A tyrosine on a loop of the target, a DUF2190 family protein from Leptospira, marks the site studied here: acidic and hydrophobic side chains from one binder helix meet around its ring. The binder is a 68-residue miniprotein that reaches the target through its first two helices, the loop between them and its N-terminus.

The target sequence is: MAKIIIDPQPGEEPQAQVTAPVGGLVKGQVIKSGNILYAAYAYGKAGETVTAHLEAIKAFGTKSNPADVFAQFDTLYWAGDGSGLTKTASGNTKCGIALEASAANETEVRFRFNGLLGI

The starting binder is: QNDLPRNPDGTPSDEDLAAFIREQATIGKGFKSGSTREDLIEMRKFFQDNYGAKHSALIDRVMDEYLQ

Folding the sequences together gives this model.
Amino acid sequence: MAKIIIDPQPGEEPQAQVTAPVGGLVKGQVIKSGNILYAAYAYGKAGETVTAHLEAIKAFGTKSNPADVFAQFDTLYWAGDGSGLTKTASGNTKCGIALEASAANETEVRFRFNGLLGI
Amino acid sequence: QNDLPRNPDGTPSDEDLAAFIREQATIGKGFKSGSTREDLIEMRKFFQDNYGAKHSALIDRVMDEYLQ
């Protein structure tokens, strides 16, 4: 599955406690809950309370298509099928901006994550 | 929720679980912040905690491919 892995920063970043669903939560797993996205900050067994990030100043995210080329400061969306980050807005959830370019041979992008943009 | 296919009893097949484990281990190795031995050890614990009741030996066998 595609992931968002938080690169921890000094200070407070918005978090929530979530209940791990059937099958548990994989660290970095992204869930759309209503109008928001969260990224699991730890592994969790089904039914456990897991800390999740709602935002992160720095994160790494899986690209939906590894061959996509992202420029620095491209607006990024989480794909509706959960396959990862895309530049395509239609049918997808805005969730941040690229902090660095991501070349066609890179499977991930460093970006600023914001899971709260749908409220 | 993950996209792991499940039998009617809620458990995945050996083949589907093995493929899912390999996908997760490979993605973890591709991340600049996340492809460490410590992450693979945590990942094995996750699979044992969630799937170990029926698939314990399979999980260990597949995870050993990455924990060399």

All structures and changes in binding described here are computed, and none has been checked by measurement. Each step makes one or more swaps in the reference, the best design so far.

Consider first D49V, in binder helix 2. Relative to the starting design, predicted affinity is lowered. The aspartate lies at the edge of contact with target K45, and the valine variant cannot be placed reliably on the target. Lost charge or the poor fit of a branched residue in a helix could be responsible.

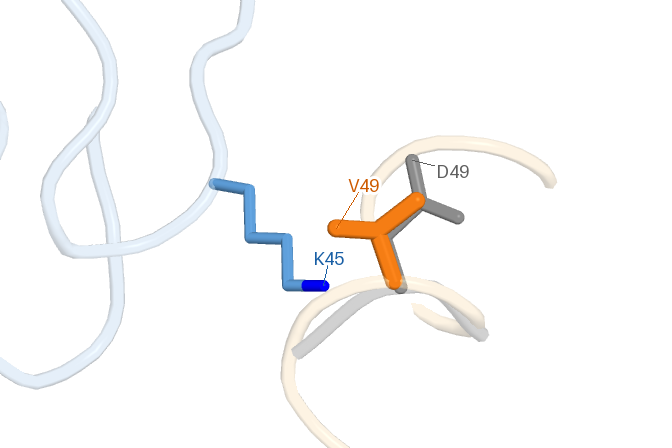
D49V laid onto the earlier pose near target K45, with the old side chain gray, the new one orange and target residues blue. Only one of the repeated predictions is pictured each time, with dashes for its possible hydrogen bonds; the text goes by what most predictions agree on, which may be fewer bonds.

The complex bearing Y51F is predicted to be looser than that of the reference. Binder Y51, also in helix 2, only grazes target G23, and the swap removes just its hydroxyl. The variant has no dependable modelled position, so the contacts leave the loss unexplained.

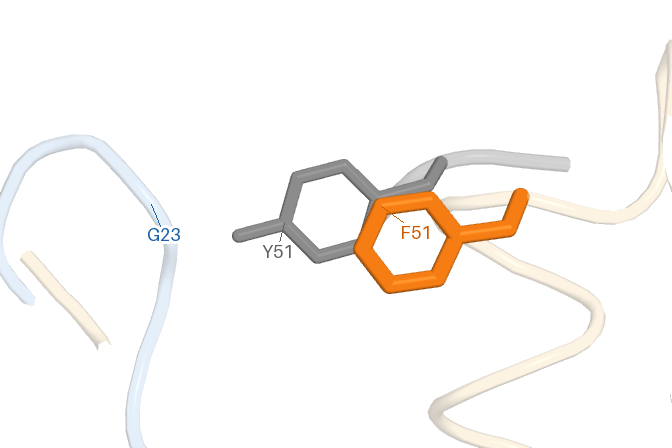
Binder swap Y51F beside target G23.

With D49E, the binder is expected to hold the target less avidly. Glutamate keeps the charge that lay near target K45 but extends it by one carbon, and the binding geometry becomes uncertain. Since both valine and glutamate fall short, charge alone seems insufficient, and the short polar shape of aspartate may matter.

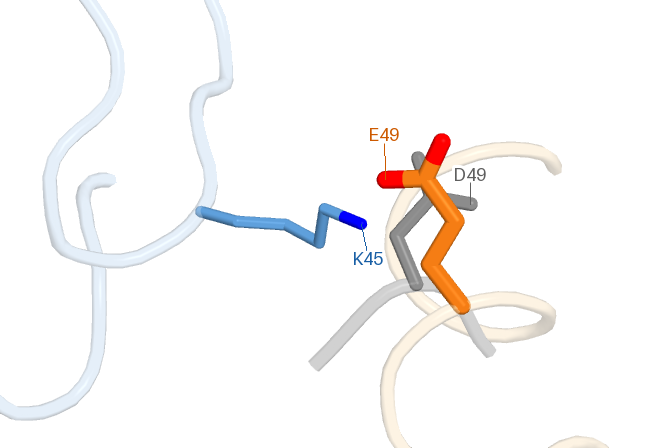
Binder swap D49E beside target K45.

Judged against the reference, G30K confers no appreciable change in predicted binding. The glycine, in the binder's connecting loop, brushes target T107 and E108. A lysine could in principle pair with that glutamate, but the variant's placement is too uncertain to show it. The starting design remains the reference.

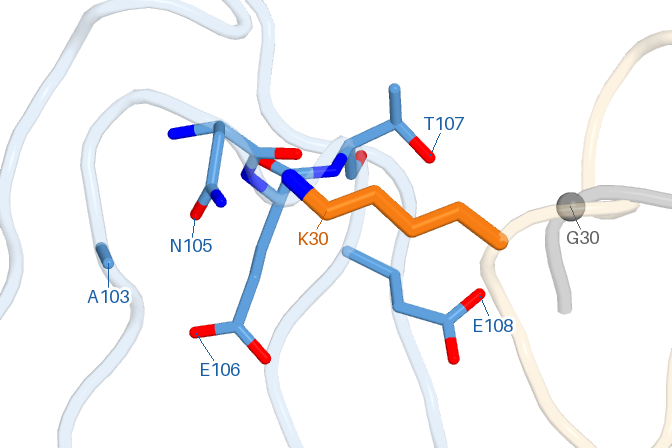
G30K laid onto the earlier pose, with target A103, N105, E106, T107 and E108.

The G28S variant shows improved computed binding and becomes the reference. The glycine in binder helix 1 has no persistent partner, whereas serine just reaches target K3. So faint a contact explains little; serine may instead help by restricting a flexible backbone.

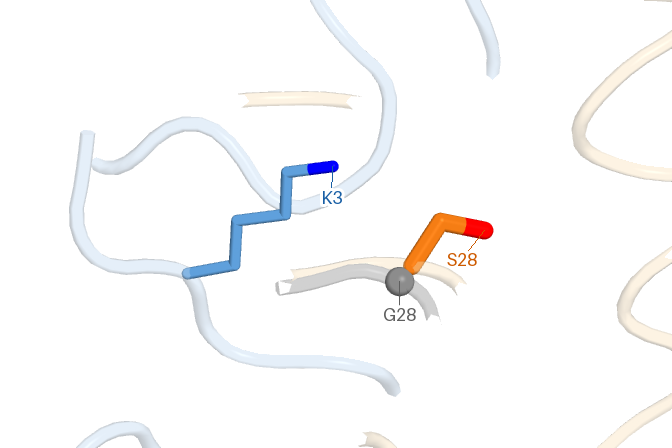
Binder swap G28S beside target K3.

For Q24F/K32E, the prediction is a large setback. In the reference, binder Q24 in helix 1 rests against target M1. Binder K32, in the loop, forms a salt bridge with target E106 and lies against E108, to which its backbone is hydrogen bonded. The variant yields no trustworthy arrangement. Placing an acid beside two target glutamates plausibly causes repulsion, but this cannot be separated from the effect of the bulky ring at position 24.

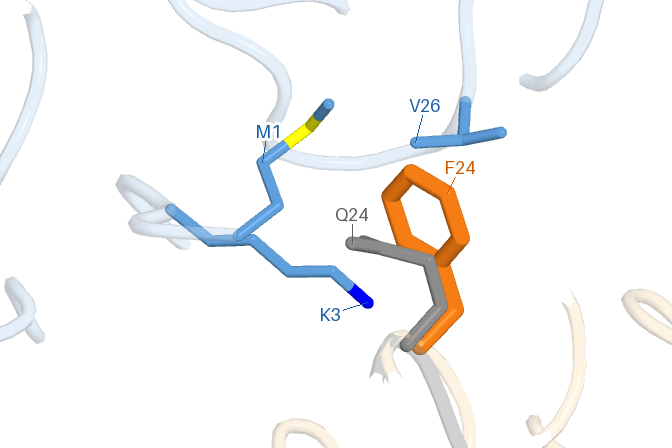
Binder swap Q24F with target M1, K3 and V26.

Consider next I27E/G34Q. Predicted affinity is greatly raised, and both swaps are carried forward. In helix 1, binder I27 lies against target M1 and K3; glutamate keeps the packing with M1, adds a hydrogen bond to its backbone and forms a salt bridge with K3. An acid appears well suited to this positively charged end of the target chain. In the loop, Q34 settles against target I5, where glycine had no lasting contact. Elsewhere, binder N2 gains a hydrogen bond to the backbone of target G24, while binder E23 loses its bond to the backbone of M1. Both swaps add contacts, and neither can be credited alone.

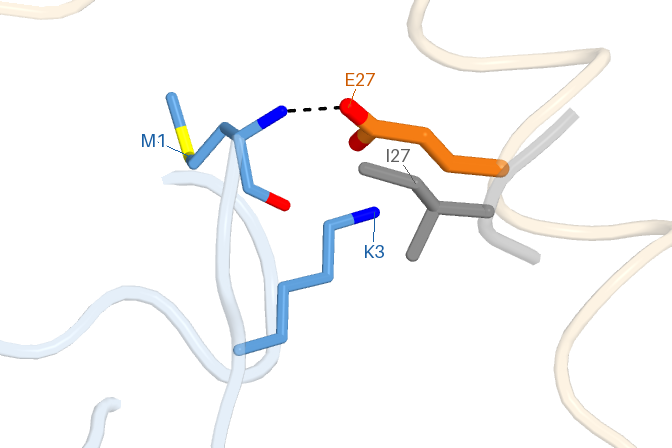
Binder swap I27E with target M1 and K3.

The complex bearing D39R/Y51F is predicted to be far looser than that of the reference. Binder D39, in helix 2, forms a salt bridge with target K27 and both packs against and hydrogen bonds to target Y43, the tyrosine that marks the site. Binder Y51 still only skims target G23. No reliable model of the variant complex emerges, but arginine would be expected to repel K27. Y51F was already unfavorable alone, so the loss cannot be assigned wholly to the charge reversal.

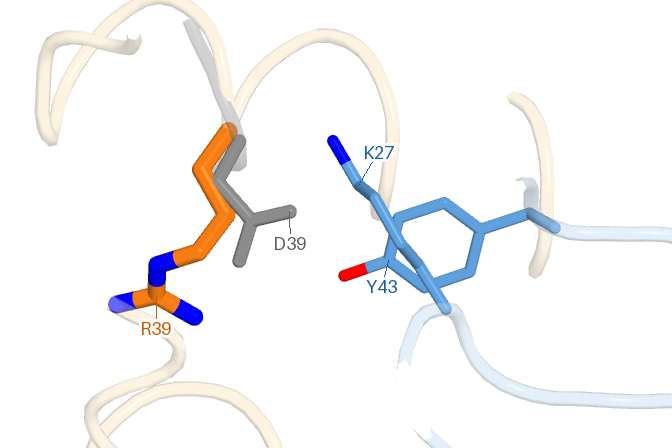
D39R laid onto the earlier pose, with target K27 and Y43.

With E23D/Y51F, the binder is expected to bind far less avidly. Both original residues are peripheral in the reference, E23 of helix 1 near target M1 and Y51 near target G23, and the variant's position is unresolved. Aspartate has less reach than glutamate and favors helices less, which might compound the cost of Y51F, but these slight contacts do not account for so large a drop.

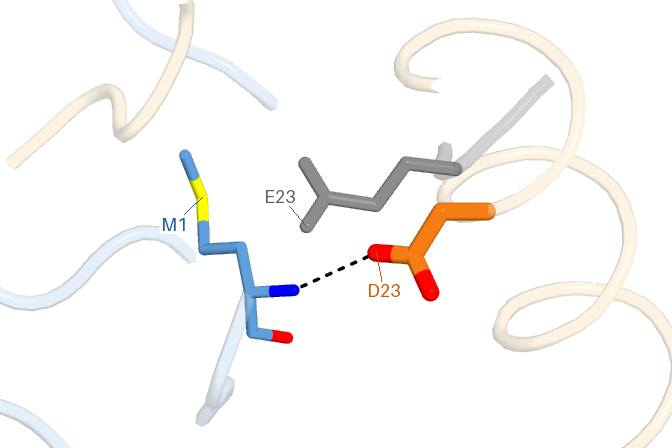
Binder swap E23D beside target M1.

Judged against the reference, S33G confers diminished predicted binding. This loop serine packs against target F60 and hydrogen bonds to target E108, whereas glycine merely brushes I5 and F60. Binder K32 gains a salt bridge with target E106 and packing against E108, but binder N2 loses its hydrogen bonds to target Q29 and the G24 backbone. In this setting the losses apparently outweigh the gains.

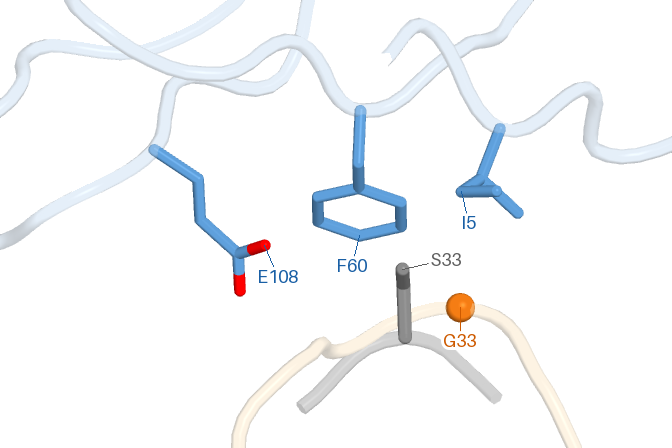
Binder swap S33G with target I5, F60 and E108.

The Q24L variant shows improved computed binding and is adopted as the reference. Glutamine's hydrogen bond to target K3 gives way to leucine packing against target M1 and V26. Covering these nonpolar side chains is probably worth more than a polar bond that competes with water. The earlier phenylalanine at this position came with K32E, so it does not establish whether a larger hydrophobic residue would fit.

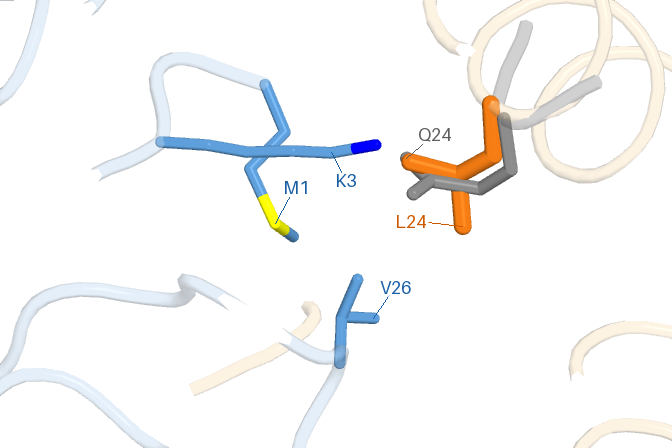
Binder swap Q24L with target M1, K3 and V26.

For F46I, the prediction is a severe setback. From helix 2, binder F46 spreads across target G24, L25, V26, Y43 and G44; with isoleucine, no convincing docked arrangement remains. Glycines leave the target backbone open to a flat ring, and a shorter, branched side chain probably cannot cover the same surface, although it is also hydrophobic.

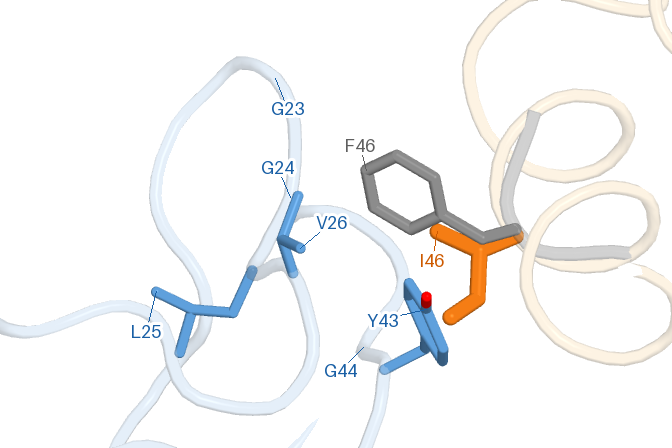
F46I laid onto the earlier pose, with target G23, G24, L25, V26, Y43 and G44.

Consider Q34P. Relative to the reference, predicted affinity is sharply lowered. The glutamine here makes only glancing contact with target I5 and K27, and proline keeps no stable contact. The surrounding interface shifts: binder F31 gains packing with target K3, binder K32 with target F60, and the backbone of binder Q1 bonds to target Q29, while binder D39 stops packing against target Y43. Proline's constrained backbone may distort the loop, which would explain the size of the loss better than the missing glutamine does.

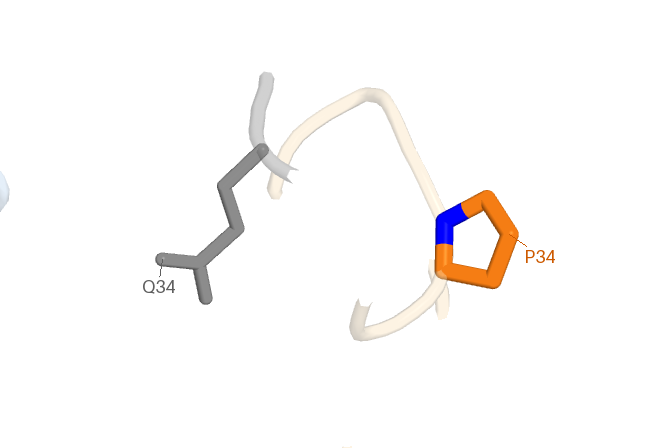
Q34P with the old binder laid onto the new pose, and no target residue close enough to be drawn.

The complex bearing L24A/F46L is modelled as far looser than that of the reference. Alanine is probably too short to replace binder L24 against target M1 and V26, and leucine lacks the ring that binder F46 lays across the patch around target V26 and Y43. The variant cannot be positioned with confidence. The result agrees with a need for an aromatic residue at 46, although either swap could contribute.

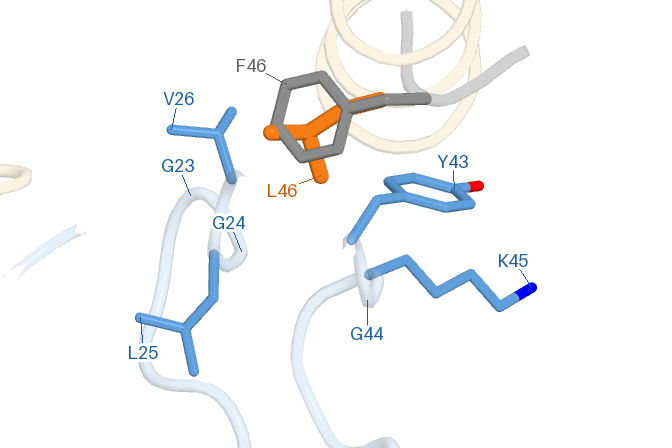
Binder swap F46L with target G23 to V26 and Y43 to K45.

With Q1A/N50L, the binder is expected to bind much less avidly. Binder Q1 rests on target P21, whereas alanine only grazes V22. In helix 2, binder N50 packs against target K45 and hydrogen bonds to the backbone of G44 and A46. Leucine contacts K45 and G23 but cannot make those bonds, and binder L24 also loses its packing with target V26. Leaving backbone polar groups without a partner is a plausible cost, though the two swaps are not separated.

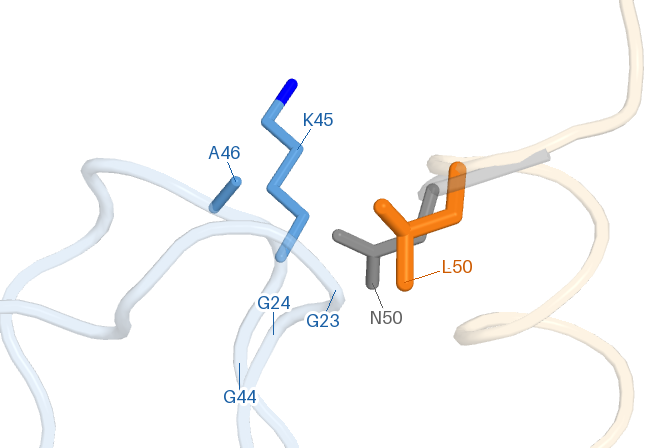
Binder swap N50L with target G23, G24, G44, K45 and A46.

Judged against the reference, A18E/S33G confers improved predicted binding, and both swaps are kept. Position 18, in binder helix 1, has no persistent target contact as either residue. Glycine at 33 again trades packing against target F60 for light contact with I5 and F60. Binder F31 gains packing with target K3, and binder K32 gains packing with F60 and a salt bridge with E106, while binder F46 loses its packing against target G44.

S33G alone was unfavorable earlier, but that step removed hydrogen bonds made by binder S33 and N2. Here the serine has no bond to target E108 to give up, and N2 loses none. The changed background may therefore explain the reversal, or E18 may act indirectly through helix stability or overall charge; the contacts cannot decide between these readings.

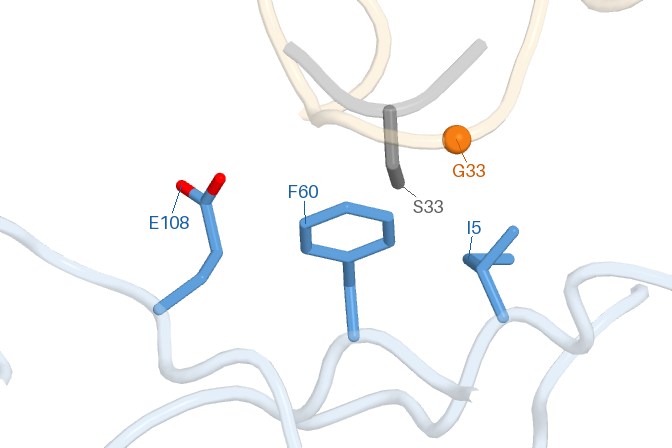
Binder swap S33G shown with target I5, F60 and E108.

This last design is the best overall. It carries A18E/Q24L/I27E/G28S/S33G/G34Q and is predicted to bind far better than the start.

Its sequence is: QNDLPRNPDGTPSDEDLEAFIRELATESKGFKGQSTREDLIEMRKFFQDNYGAKHSALIDRVMDEYLQ

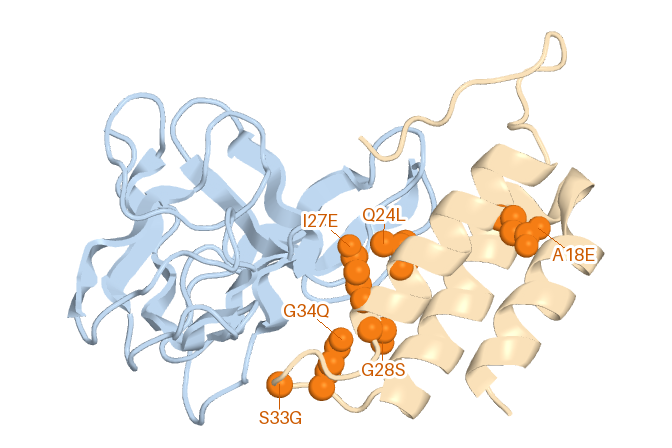
The whole final complex, with the target pale blue, the binder pale orange and side chains that differ from the start as orange spheres.

Taken together, the predictions favor a binder whose helix 2 lays an aromatic ring, F46, over target G24, L25, V26 and Y43. Binder M43 also packs against that tyrosine, as do the acids D39 and E42, which pair with target K27. Beside target K45, short polar residues are preferred: aspartate at 49, and an asparagine at 50 that can bond to the target backbone.

On helix 1, the favored design has leucine at 24 against target V26 and serine at 28, with F20, E23 and E27 gathered around target M1. E27 keeps its hydrogen bond to the M1 backbone, although its salt bridge with K3 is absent from the final model. In the binder loop, the aromatic F31 covers target K3, I5, F60 and E108, the positive K32 meets E106, and Q34 rests on I5. At the binder's N-terminus, polar N2 bonds to target G24 and Q29.

The predictions disfavor isoleucine in place of the ring at 46, proline at 34, valine or glutamate at 49, and removal of the Y51 hydroxyl. On the weaker evidence of paired swaps, they also disfavor charge reversal at 32 or 39, a shorter acid at 23 and a hydrophobic residue at 50. Glycine at 33 is favored only in the company of E18 and L24, so its value has to be judged within the design that carries it.